Q: What is the target?

A: A bacterial universal stress protein, from a family that helps cells endure harsh conditions. The sequence may cover just one domain.

Q: Here is the target sequence: MTVQKILVPIDYSDHSYRALQWGVSLAEKYGAQMLLLHVLPKAVEEVSTHGPGWEDVPGYYYEGEASGRKPFQSEHIVIDLVEQAQGELYDLIRKEIKEPVSVMVKVAVGKPAEEILQVAREEVADLIVMGTHGRTGLRHMLLGSVAESLVRTAPCPVFTVRAGPTAES

And here is the starting minibinder: HKRRLTPAEEAFERQRIFEAMVARYALLEKQRANGGRLSDDDAELLGLLQKLLANKVRNANDPEAAAREVRERYAPFQ

Backbone model:
Amino acid sequence: MTVQKILVPIDYSDHSYRALQWGVSLAEKYGAQMLLLHVLPKAVEEVSTHGPGWEDVPGYYYEGEASGRKPFQSEHIVIDLVEQAQGELYDLIRKEIKEPVSVMVKVAVGKPAEEILQVAREEVADLIVMGTHGRTGLRHMLLGSVAESLVRTAPCPVFTVRAGPTAES
Amino acid sequence: HKRRLTPAEEAFERQRIFEAMVARYALLEKQRANGGRLSDDDAELLGLLQKLLANKVRNANDPEAAAREVRERYAPFQ
């Protein structure tokens, strides 16, 4: 079995930070590329739908300052939020990954389980390394809903990681 | 066939987008402050917008003037 691409979903919970640490170790041992994925909430798209759509007229103006106002472009807010999330993933790489591992980032918008599954298929991930729970997961459950869904439906093995207590906690 | 925006047109567009961000942020904050519960997604969106606006203010040429502009545009939505 060859592991060449490892997908690591990140929601900045303790579980996802532990998953990142395991992903780095595995990527280094296999010489695999890591793909960090953050999924923004679907509500981000609702912000983008409040302005008029632009088919292929992205702010046309005639010469002269008396020209008409262009329609509001709500999709620019989504772009700014995606770019912010990408920047945070790059910051995470700088802070947490000291090993010589090839790392790429991706940001999706939607439901976490669905977007993770879609990216795993599109990128042909060989392994998903993820936390057992997310930011709002029920701690008394064995698996959070996202992890449970991916274990059942992912096109590749899923390596689940629990957040363990540190010596200081 | 498509036209590029002039710098002045781009500045106008960015200002309108900034105003829309402040308006959406203020709406969500008002809903939360009035004892309403935000959905988990809306609560996350509120945090994302708050961080984005703070970063835009911090990175402005005159951050204090930018902060005043956010407050002024925020006030009508209260």

Where do they meet?

A: The binder's first two helices lie against a patch of target helices and loops, which includes the nonpolar Pro41, Val44, Val47, Phe72 and Leu81, with Asp80, Gln84 and Glu88 alongside. Every structure here comes from computation rather than measurement, as does each verdict on whether binding improves, worsens or holds.

Q: What does Leu52→Lys do in the binder's second helix?

A: It scores about level with the starting design, which stays in place. Leucine packs against the target's Asp80, Leu81 and Gln84. Lysine keeps the Gln84 packing and forms a salt bridge with Asp80, but the binder's Lys56 loses its own bridge there, and the hydrogen bonds from binder positions 52 and 55 to Gln84 disappear. With a few new contacts on the first helix, gains and losses seem to cancel.

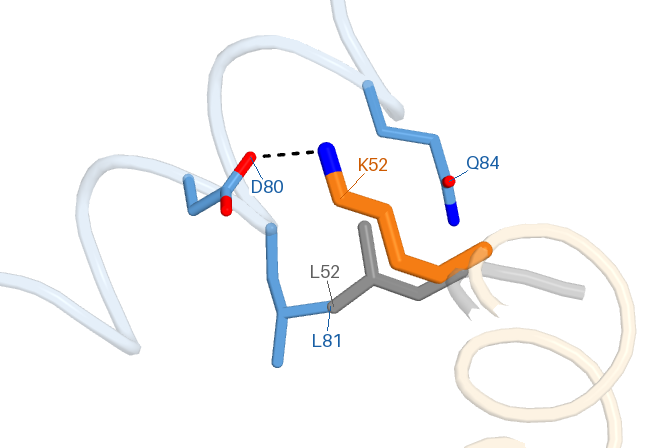
Leu52→Lys beside the target's Asp80, Leu81 and Gln84, with the old side chain gray, the new one orange and target residues blue. In every panel, a dashed line is a polar contact in that particular model; the discussion ignores those that don't recur across predictions.

Q: And Arg24→Leu, in the first helix?

A: The calculation strongly favors it, making it the best design so far and the base for what follows. Arginine lies against the target's Val47, while leucine, in a shifted pose, packs on Trp54. A compact nonpolar side chain plausibly suits that aromatic surface better than a long charged one, which is costly to shield from water.

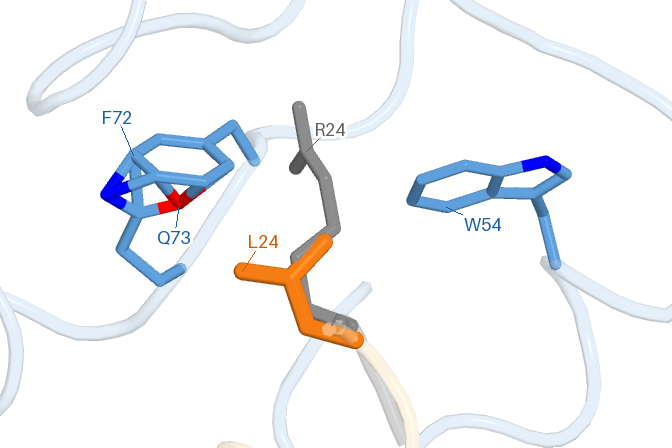
Arg24→Leu, with the old binder laid onto the new pose and the target's Trp54, Phe72 and Gln73 drawn.

Q: How does Glu44→Gln fare in the second helix?

A: It scores far below the best design so far. Both side chains touch the target's Pro41, but only glutamate forms a salt bridge with its Arg135. The pose moves, and the backbone of the binder's Leu48 loses a hydrogen bond to the target's Gln84. Since the two residues are nearly the same size, the missing charge is the likely cause.

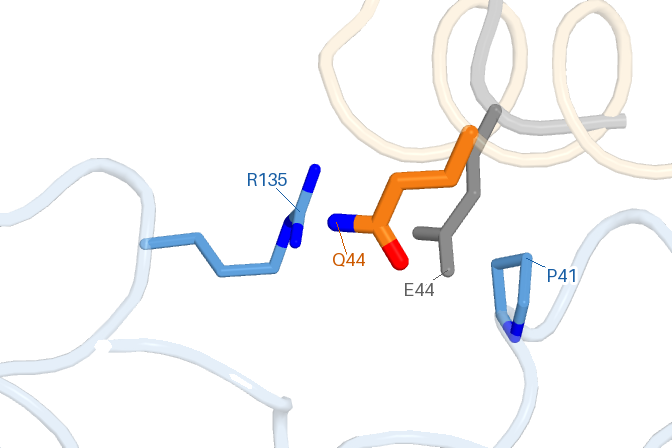
Glu44→Gln with the target's Pro41 and Arg135.

Q: What about Phe18→Trp, in the first helix?

A: It is heavily disfavored by the calculation. Phenylalanine has no consistent contact with the target at this stage, and with tryptophan the binder cannot be placed reliably. The larger ring might disturb the binder's own packing, but the contacts offer no explanation.

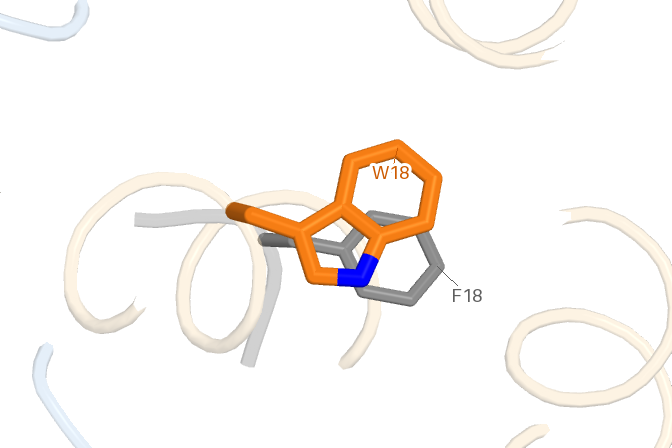
Phe18→Trp, with no target residue near enough to be drawn.

Q: Back at position 52, what comes of Leu52→Val?

A: This variant scores well below the best design so far. Valine still touches the target's Gln84 but no longer reaches Asp80 or Leu81. As the pose shifts, the binder's Leu48 also loses its packing on the target's Pro41 and its hydrogen bond to Gln84. Leucine and lysine both extend to Asp80, so reach may matter more here than being nonpolar. Valine is also less comfortable in a helix.

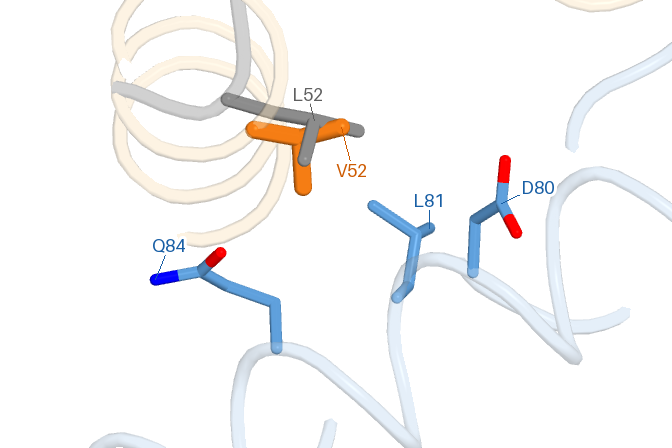
Leu52→Val with the target's Asp80, Leu81 and Gln84.

Q: What happens with Gln31→Arg, late in the first helix?

A: The calculation disfavors it by a wide margin. Glutamine makes no lasting target contact, whereas arginine donates a hydrogen bond to the backbone of the target's Pro52. That apparent gain doesn't explain the drop, and it shows that an extra bond need not mean a better design.

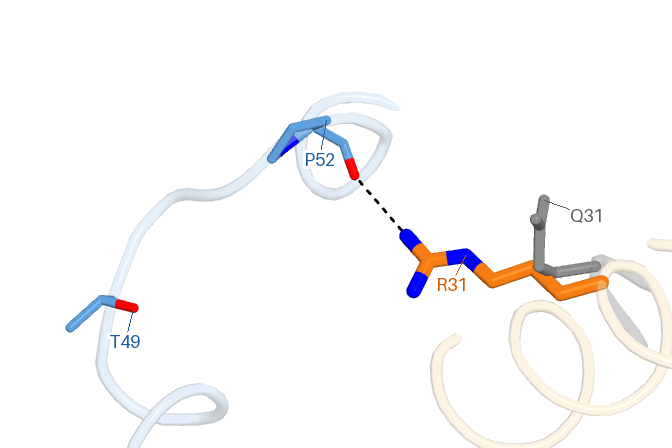
Gln31→Arg with the target's Thr49 and Pro52.

Q: And Leu27→Tyr, one turn earlier?

A: It scores far lower than the best design so far. Leucine rests on the target's Gly53 and Trp54, but tyrosine gives up both for Val57, and the pose changes. Glycine lets a neighbor come close to the backbone, and a large, rigid ring probably cannot settle there as leucine does.

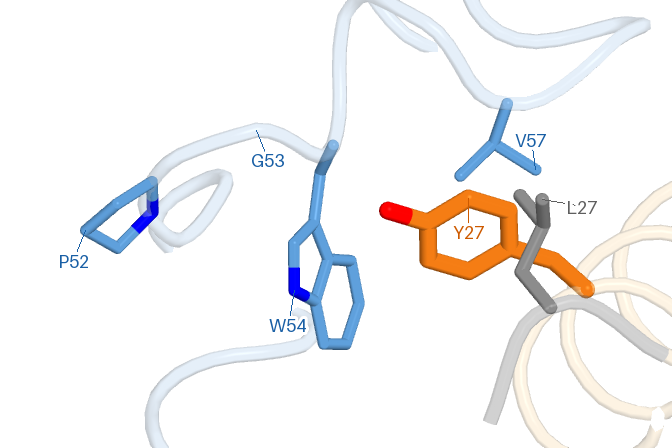
Leu27→Tyr with the target's Pro52, Gly53, Trp54 and Val57.

Q: What does Ala20→Arg do in the middle of that helix?

A: It is strongly disfavored. Alanine only grazes the target's Val57 and Ile77. Arginine hydrogen-bonds to the backbone of the target's Gly59 and packs on Gly59 and Phe72, with the binder in an altered pose. Fitting so long a charged side chain among nonpolar residues may cost more than those contacts return.

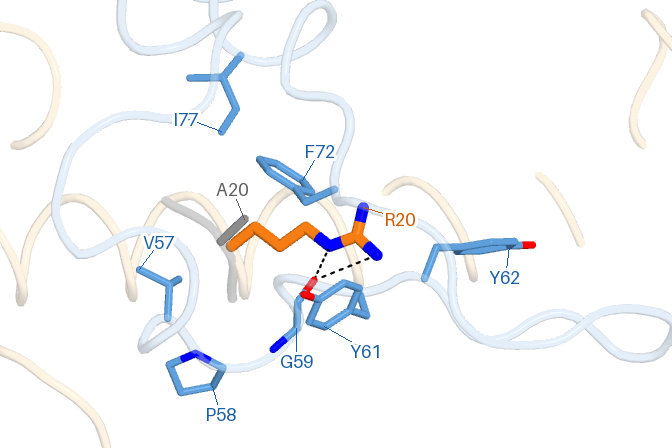
Ala20→Arg among target residues including Val57, Gly59, Phe72 and Ile77.

Q: How about Lys51→Arg, in the second helix?

A: It scores far below the best design so far. Lysine lies along the target's Gln84 and forms a salt bridge with Glu88, while the arginine variant yields no trustworthy pose. The charge is unchanged, so arginine's broader, flat tip may be the trouble, though there are no new contacts to check that against.

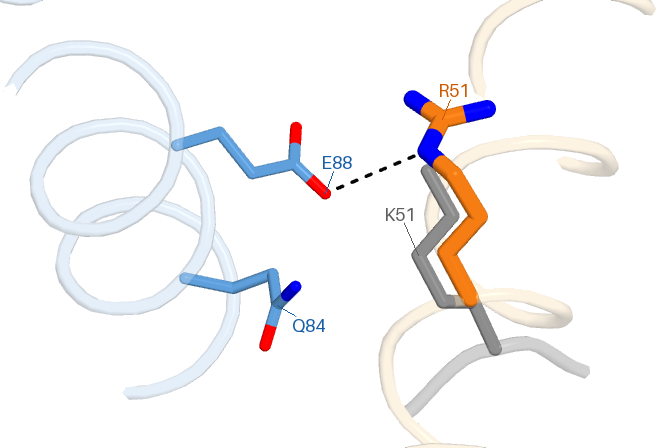
Lys51→Arg with the target's Gln84 and Glu88.

Q: What is the result of Glu13→Leu, early in the first helix?

A: The calculation comes out heavily against it. Glutamate has no stable target contact in the best design so far, yet with leucine the docking becomes uncertain. The contacts leave the cause open.

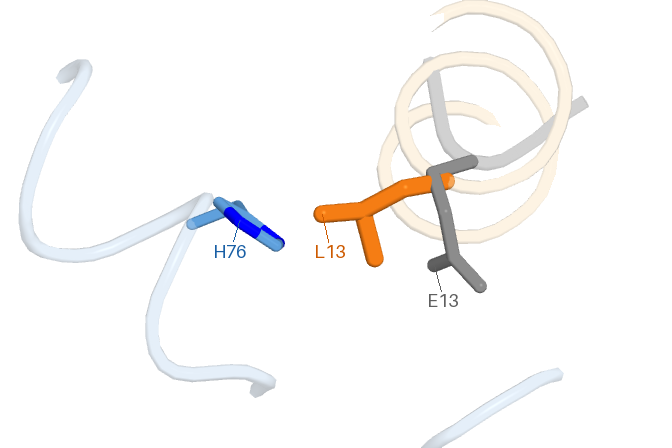
Glu13→Leu, with the variant laid onto the earlier design's pose and the target's His76 drawn.

Q: And Asp42→Lys, near the start of the second helix?

A: It too scores much lower. Aspartate brushes the target's Ala43, and lysine brushes Ala43 and Glu46 without forming a salt bridge. The binder's Asp41 even gains packing and a hydrogen bond at Ala43, so the interface doesn't account for the loss. A negative charge often stabilizes the start of a helix, and reversing it may hurt the binder itself.

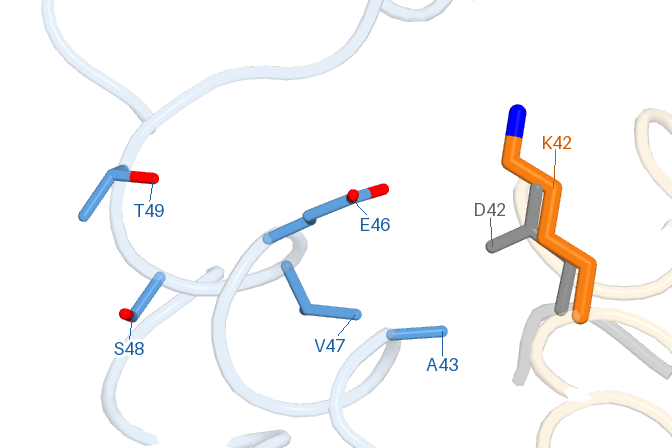
Asp42→Lys near target residues including Ala43 and Glu46.

Q: What of Leu38→Asn, in the loop between those helices?

A: It is disfavored by a large margin. Neither residue holds a contact with the target, but the pose shifts, and the binder's Leu49 picks up the target's Leu81. Any harm is presumably indirect, perhaps because leucine helps hold the two helices together.

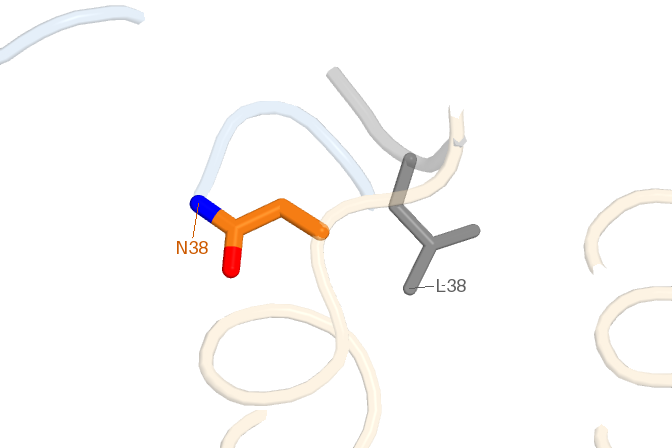
Leu38→Asn, with the old binder laid onto the new pose and no target residue close enough to draw.

Q: Returning to position 27, how does Leu27→Met do?

A: It falls far below the best design so far. Methionine keeps the target's Trp54 and adds Val57, but loses Gly53, and the shifted pose brings the binder's Asp42 near the like-charged target Glu46. Tyrosine loses Gly53 too, which suggests that leucine's particular shape suits this spot.

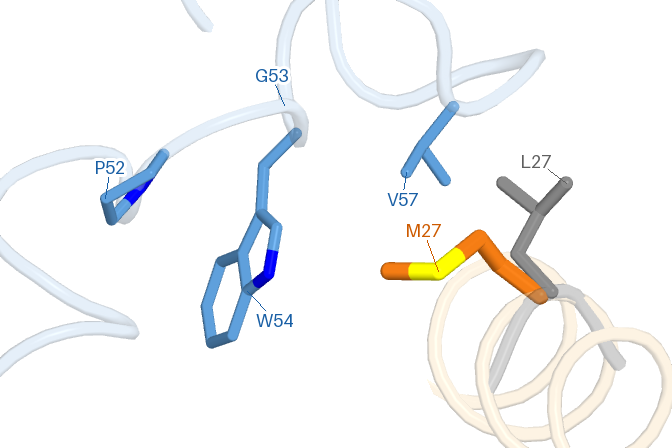
Leu27→Met with the target's Pro52, Gly53, Trp54 and Val57.

Q: What does Glu19→Asn do in the first helix?

A: The calculation strongly disfavors it. Glutamate only skims the target's Pro58, and with asparagine no dependable pose emerges. So faint a contact explains little, though asparagine is shorter, uncharged and a poorer helix former.

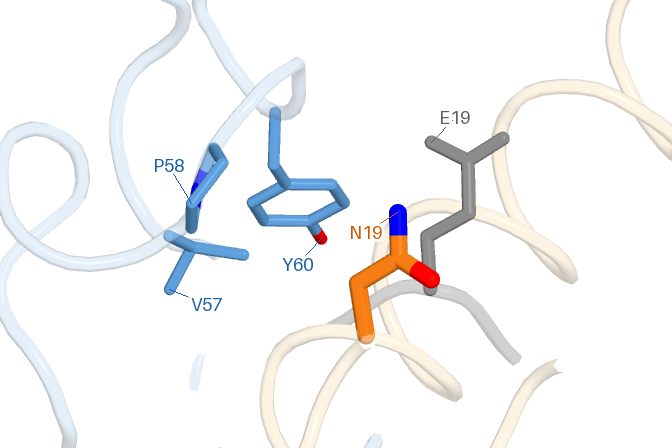
Glu19→Asn with the target's Val57, Pro58 and Tyr60.

Q: And Leu28→Gln, in the same helix?

A: It scores clearly above the best design so far and takes its place. Neither side chain makes a steady target contact, but the pose changes: the binder's Phe18 now packs on the target's Gly59, Val22 on Trp54, and Ala23 on Ile77. A polar residue here may encourage the helix to present a different face to the target.

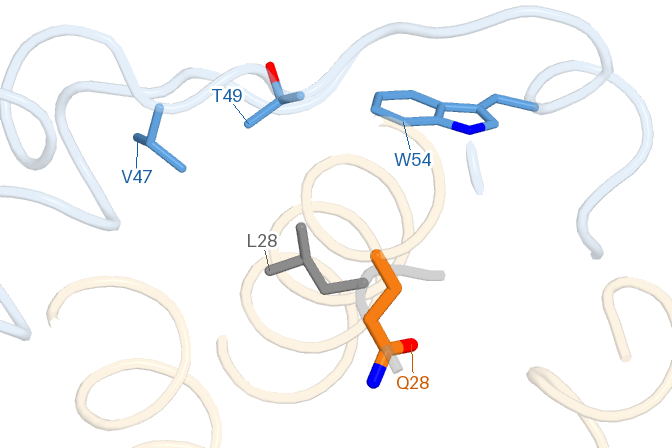
Leu28→Gln with the target's Val47, Thr49 and Trp54.

Q: Which design is best overall?

A: The one carrying Arg24→Leu and Leu28→Gln, which scores far above the start and has a confidently predicted interface. In its pose, Leu24 and Leu27 are no longer among the main contacts, so their earlier roles seem to depend on how the helix sits.

Its sequence is: HKRRLTPAEEAFERQRIFEAMVALYALQEKQRANGGRLSDDDAELLGLLQKLLANKVRNANDPEAAAREVRERYAPFQ

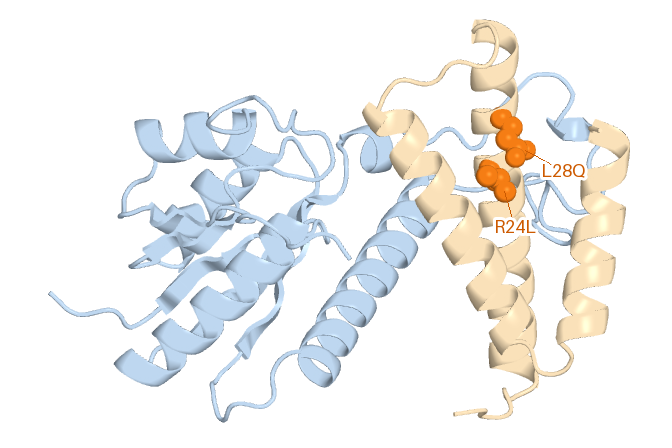
The whole final complex, with the target pale blue, the binder pale orange and the side chains that differ from the start as orange spheres.

Q: What does this target want from a binder?

A: The predictions favor a nonpolar core with polar partners around it. On the binder's second helix, Leu45, Leu48, Leu49 and Leu52 cover the target's Leu40, Pro41, Ala43, Val44, Val47 and Leu81. Beside them, the binder's Lys51 pairs with the target's Glu88, Lys56 with Asp80, and Asn55 with Gln84. Glutamate is preferred to glutamine at binder position 44, although its bridge to the target's Arg135 is absent from the final pose.

On the first helix, the binder's Phe18, Val22, Tyr25 and Ala26 meet the target's aromatic patch of Trp54, Tyr60 and Phe72, joined at Trp54 by Phe77 from the third helix. The binder's Gln15, Arg16 and Glu19 supply polar bonds to the target's Tyr62, His76 and Asp80.

The predictions also favor leucine at binder position 24 and glutamine at 28. They argue against bulkier side chains at 18 and 20, a short one at 52, and the replacements tried at 27 and 51. Residues with little or no target contact deserve caution too, since the substitutions at 13, 19, 31, 38 and 42 all score far lower.